Designing a minibinder against PurS

The target is phosphoribosylformylglycinamidine synthase subunit PurS, from Bacteroidota.

Target sequence: MTFRASIDIMPLPALLDPQGKAVSSNMHNIGLASISNVRIGKHITLEVEAADQASAEAQVKEACEKLLANQIMEAFTFTMEAVETVA

Starting minibinder: SRRERELLFMALAAAEEAIEDIEDPKELVDKLVDLYEFFVREIIRRGFDLKELLEKLDEVFDFYAEGYLGENGWDEALREFYRRQREIYRRAQ

Predicted structure:
Amino acid sequence: MTFRASIDIMPLPALLDPQGKAVSSNMHNIGLASISNVRIGKHITLEVEAADQASAEAQVKEACEKLLANQIMEAFTFTMEAVETVA
Amino acid sequence: SRRERELLFMALAAAEEAIEDIEDPKELVDKLVDLYEFFVREIIRRGFDLKELLEKLDEVFDFYAEGYLGENGWDEALREFYRRQREIYRRAQ
Repeated sequence: MTFRASIDIMPLPALLDPQGKAVSSNMHNIGLASISNVRIGKHITLEVEAADQASAEAQVKEACEKLLANQIMEAFTFTMEAVETVA
Repeated sequence: SRRERELLFMALAAAEEAIEDIEDPKELVDKLVDLYEFFVREIIRRGFDLKELLEKLDEVFDFYAEGYLGENGWDEALREFYRRQREIYRRAQ
């Protein structure tokens, strides 16, 4: 079975987000000084072949822990659904 | 270990403070390089696994340098940081 995961990876809430700080600091340069506390992460989609959803979730969790997220500075969450076959 | 994670969090906090305190890109690069070298020396002095912990230290400093210098479009400053970081890394081996 094929499963599709939607993954969000964000800097840990307690940490300064250096990319977000740079963006936030530049908002006044475009006349949008009312915008602040920009935080930036990654949205990743992927597909996994597995016998069931539990197995698919375990594989995605491992991918996030070992490769997709840097757990020193980032946290991840994901959702998963089976890919429906039209034919 | 706990002691290794604590050292990495100290490095993270120091890099954060530098970005908050220093507006000039050249001054910021100098500070980040000095911090990176300090923590490389601390890894060695404390007898930690240099190869493993240096890789993690690189991840911390790359996160702050790429995220802040890169997002601001300060490409020359970012290249200078990486050049000096590589030199320190090479000397530590």

Every structure and binding effect described here is predicted by computation rather than measured.

1. What does G67L do in the binder's third helix? Result: The variant is predicted to bind far more weakly than the starting design. Gly67 lightly brushes target Pro18, Gln19 and Ala22, while the leucine version has no reliable placement on PurS. Glycine has no side chain, so it probably permits a close approach that leucine blocks.

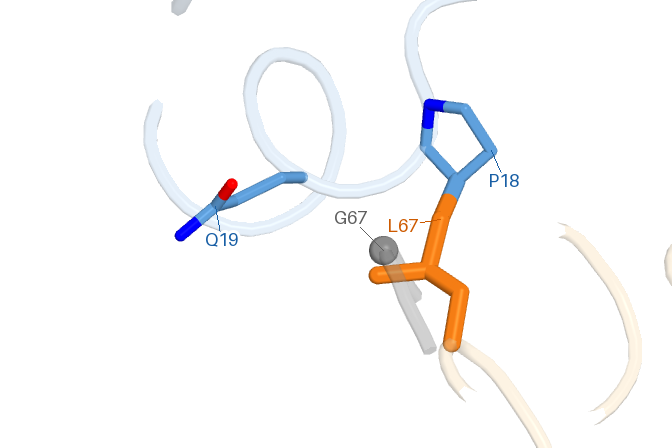
G67L beside target Pro18 and Gln19, with the old side chain gray, the new one orange and target residues blue. Each close-up shows one of several predicted models, with close polar atoms joined by dashes; a bond that most other predictions lack is treated as absent in the text.

2. What about L8P in the first helix? Result: Predicted binding is essentially unchanged, and the starting design remains the current lead. Both residues only graze target Ile72. Binder Phe9 and Val60 gain contact with Ile72, and binder Asn72 with target Ala22, without a net benefit.

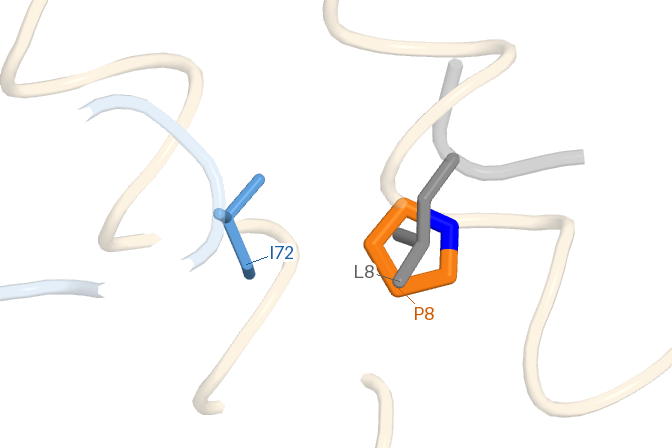
L8P near target Ile72.

3. How does E16L, further along that helix, fare? Result: The modelled interface deteriorates sharply. Binder Glu16 rests against target Leu16 and hydrogen-bonds to its backbone, whereas the variant finds no convincing fit. A leucine side chain cannot form that bond, which may explain the loss.

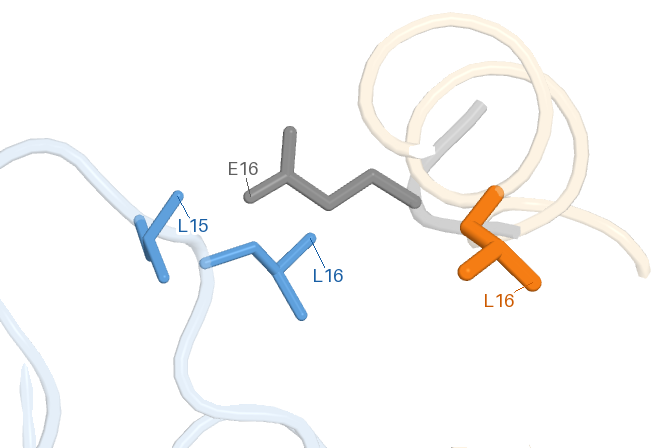
E16L overlaid on the earlier design's pose, with target Leu15 and Leu16.

4. What happens with A13R in the first helix? Result: This variant is predicted to bind more tightly and becomes the current lead. Ala13 has no consistent target contact, while the longer arginine just reaches target Ala14 and Leu15. Extra reach may help, though such faint contacts do not fully explain the gain.

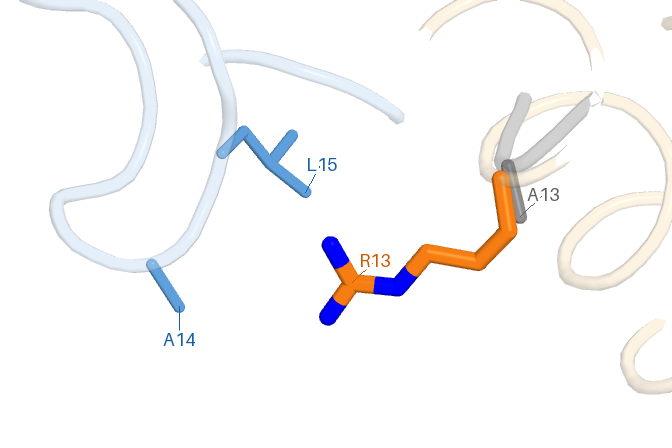
A13R with target Ala14 and Leu15.

5. What do R13Q and Y68G do together? Result: Predicted binding is much weaker. In the current lead, Arg13 skims target Ala14 and Leu15, and Tyr68 in the third helix lies against target Pro18, Lys21 and Ala22. The variant cannot be placed with confidence. Removing the aromatic ring is a plausible cause, but neither mutation is tested alone.

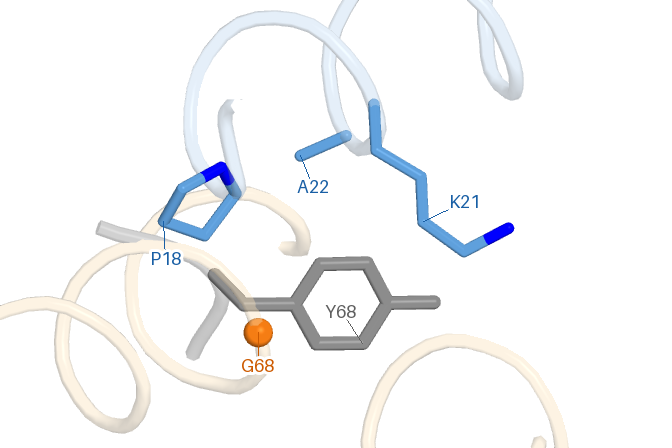
Y68G overlaid on the earlier design's pose, with target Pro18, Lys21 and Ala22.

6. How does L12S combine with F63M? Result: The modelled interface becomes far worse. Leu12 in the first helix contacts target Leu15 and Met73, while Phe63 in the third meets target Pro11, Pro18 and Met73. With a small polar serine and a flexible methionine, no dependable complex emerges. Both mutations could erode this hydrophobic patch.

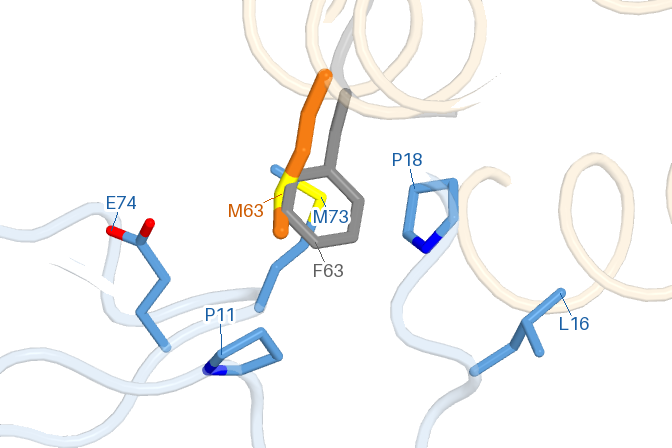
F63M among target Pro11, Leu16, Pro18, Met73 and Glu74.

7. What does reversing a charge with E16R do? Result: The variant is expected to bind far more weakly, and its position on PurS is uncertain. Glu16 can accept a hydrogen bond from the backbone of target Leu16. Arginine's side chain is a donor, so it probably cannot fill that role.

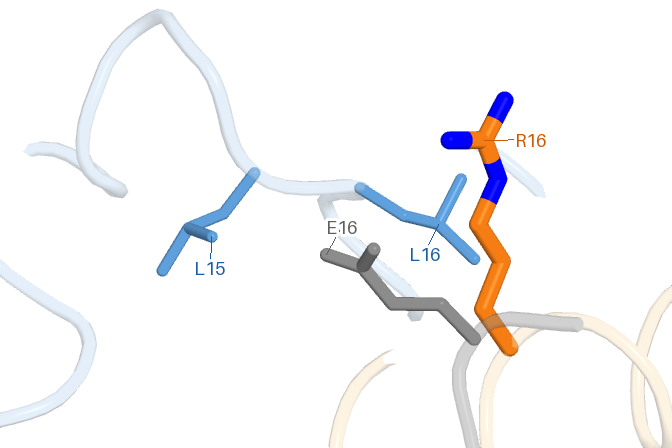
E16R beside target Leu15 and Leu16.

8. What is the effect of Y64K in the third helix? Result: Predicted binding falls steeply. Tyr64 sits against target Pro18, but the lysine variant has no trustworthy binding arrangement. A charged group is likely a poor substitute for a broad ring beside the nonpolar proline.

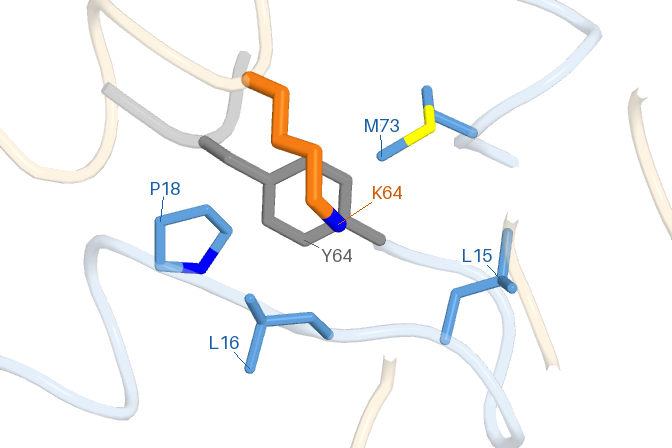
Y64K with target Leu15, Leu16, Pro18 and Met73.

9. What follows from pairing E16Y with Y68I? Result: The modelled interface deteriorates badly, leaving no reliable placement. The pair replaces both the glutamate that bonds to target Leu16 and the ring that covers target Pro18, Lys21 and Ala22. Either loss could be responsible.

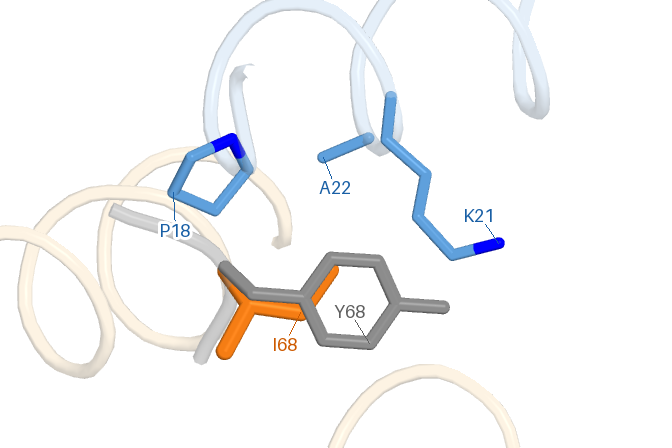
Y68I beside target Pro18, Lys21 and Ala22.

10. How do E16Q and K56R fare together? Result: The variant is predicted to bind more weakly. Gln16 keeps the packing and backbone hydrogen bond with target Leu16, and Arg56 in the third helix meets target Ile72 as lysine does. These unchanged contacts neither explain the decline nor show which mutation causes it.

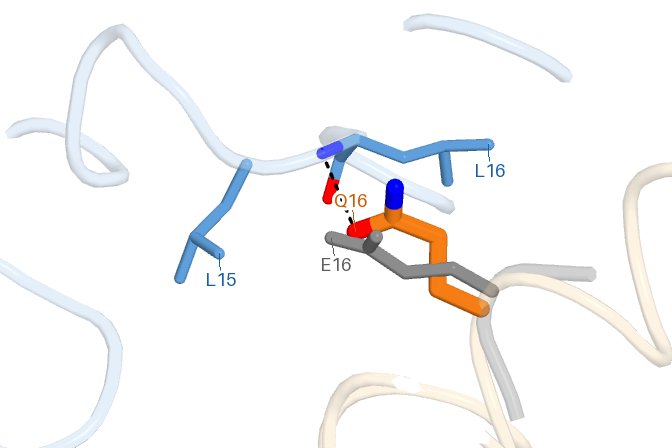
E16Q with target Leu15 and Leu16.

11. What about I19L with E20R in the first helix? Result: Predicted binding holds steady, so the A13R design remains the current lead. Ile19 contacts target Leu16 and Lys21, while Leu19 contacts Leu16 and Pro18. Glu20 and Arg20 both lean on target Leu16, suggesting that this contact depends little on charge.

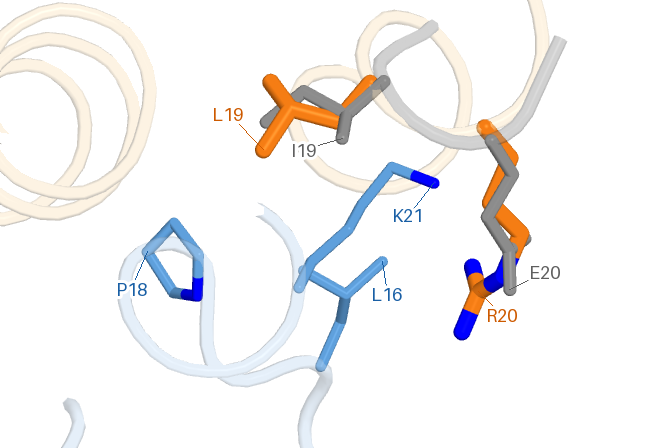
I19L and E20R with target Leu16, Pro18 and Lys21.

12. What does E59Q do in the third helix? Result: The modelled interface improves, making this the current lead. Glu59 only grazes target Asn70, Ile72 and Met73 in the previous lead. Gln59 settles against Asn70 and Ile72, with a backbone hydrogen bond to Asn70. Binder Phe63 also gains contact with target Glu74, and binder Tyr64 with target Met73. A neutral amide may sit more easily against this loop than a charge does.

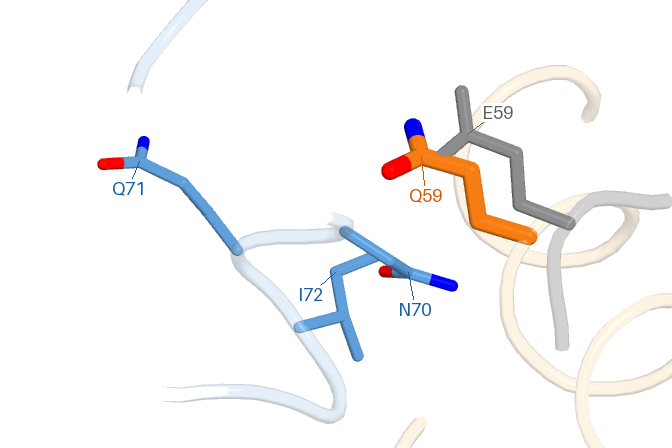
E59Q beside target Asn70, Gln71 and Ile72.

13. What happens when E71D shortens a side chain in the third helix? Result: Binding is predicted to be far weaker. Glu71 hydrogen-bonds to target Gln19 and lies along Gln19, Ala22 and Val23. Asp71 retains the Gln19 interactions but loses the other two. Since the charge and bond survive, length appears to matter against this target helix.

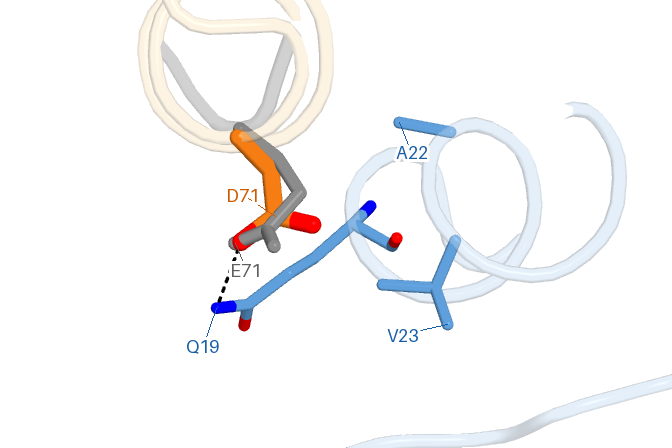
E71D with target Gln19, Ala22 and Val23.

14. How does L12I combine with Y64M? Result: The variant is predicted to bind far more tightly and takes over as the current lead. Ile12 keeps target Met73 but gives up Leu15, while Met64 keeps target Pro18 but gives up Met73. Target Leu16 gains contact with binder Ile19 and loses it with binder Glu20. The hydrophobic surfaces may fit together better, but the contacts do not explain so large a gain, and neither mutation can be credited alone.

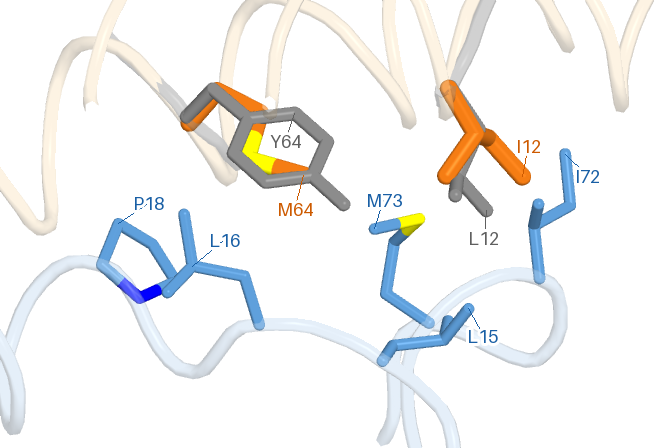
Y64M and L12I among target Leu15, Leu16, Pro18, Ile72 and Met73.

15. What does introducing a ring with M64F do? Result: The modelled interface is about as good as before, and Met64 stays. Phe64 keeps target Pro18 and adds Met73. Binder Val60 shifts from target Met73 to Ile72, and binder Glu20 replaces Ile19 against target Leu16. Either nonpolar side chain seems to suit position 64.

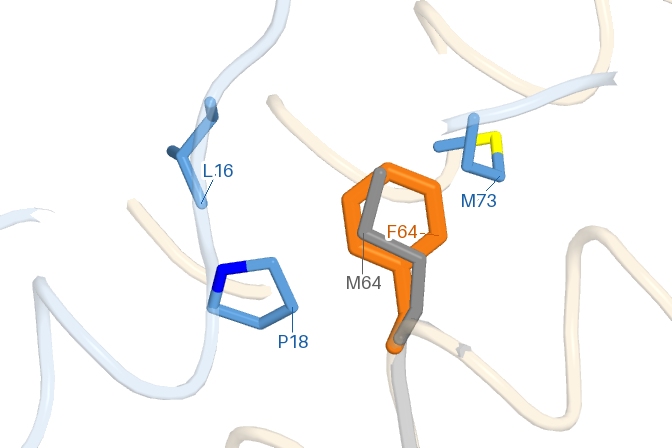
M64F with target Leu16, Pro18 and Met73.

16. How does F63M fare alone? Result: Predicted binding weakens, so Phe63 is retained. Both residues contact target Pro11, Pro18, Met73 and Glu74, which leaves the difference unexplained. A rigid, flat ring may fill this space better than a flexible chain.

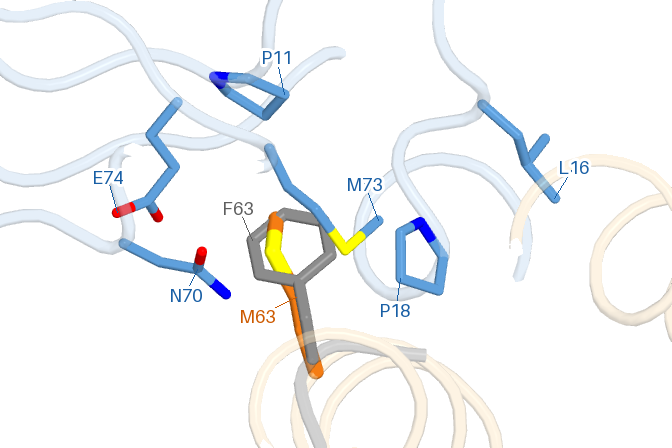
F63M among target Pro11, Leu16, Pro18, Asn70, Met73 and Glu74.

The best design overall is variant 14, which carries L12I, A13R, E59Q and Y64M. It is predicted to bind far more tightly than the starting design, and its interface is modelled with confidence.

Final sequence: SRRERELLFMAIRAAEEAIEDIEDPKELVDKLVDLYEFFVREIIRRGFDLKELLEKLDQVFDFMAEGYLGENGWDEALREFYRRQREIYRRAQ

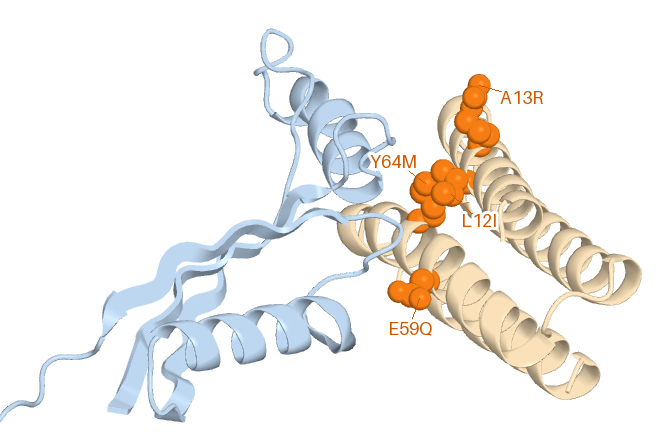
The final complex, with the target pale blue, the binder pale orange and side chains that differ from the start as orange spheres.

Against PurS, the predictions favor a hydrophobic center over target Pro18 and Met73. The binder supplies it with Ile12, Val60, an aromatic Phe63, and methionine or phenylalanine at position 64. Binder Tyr68 extends that surface to target Lys21 and Ala22, although it is never mutated alone.

Around this center, the favored binder has Glu16 bonding to the backbone of target Leu16, and Glu71 bonding to target Gln19 while reaching Ala22 and Val23. It also has a neutral Gln59 beside target Asn70 and a long Arg13 at the rim. Binder Lys56 rests on target Ile72, and binder Asn72 bonds to target Asn26, though their individual contributions are untested.

The predictions argue against bulk at binder position 67, lysine at 64, methionine at 63, a shorter acid at 71, and leucine or arginine at 16, where a hydrogen-bond acceptor seems to be needed. Positions 8, 19 and 20 appear more forgiving of the mutations tried.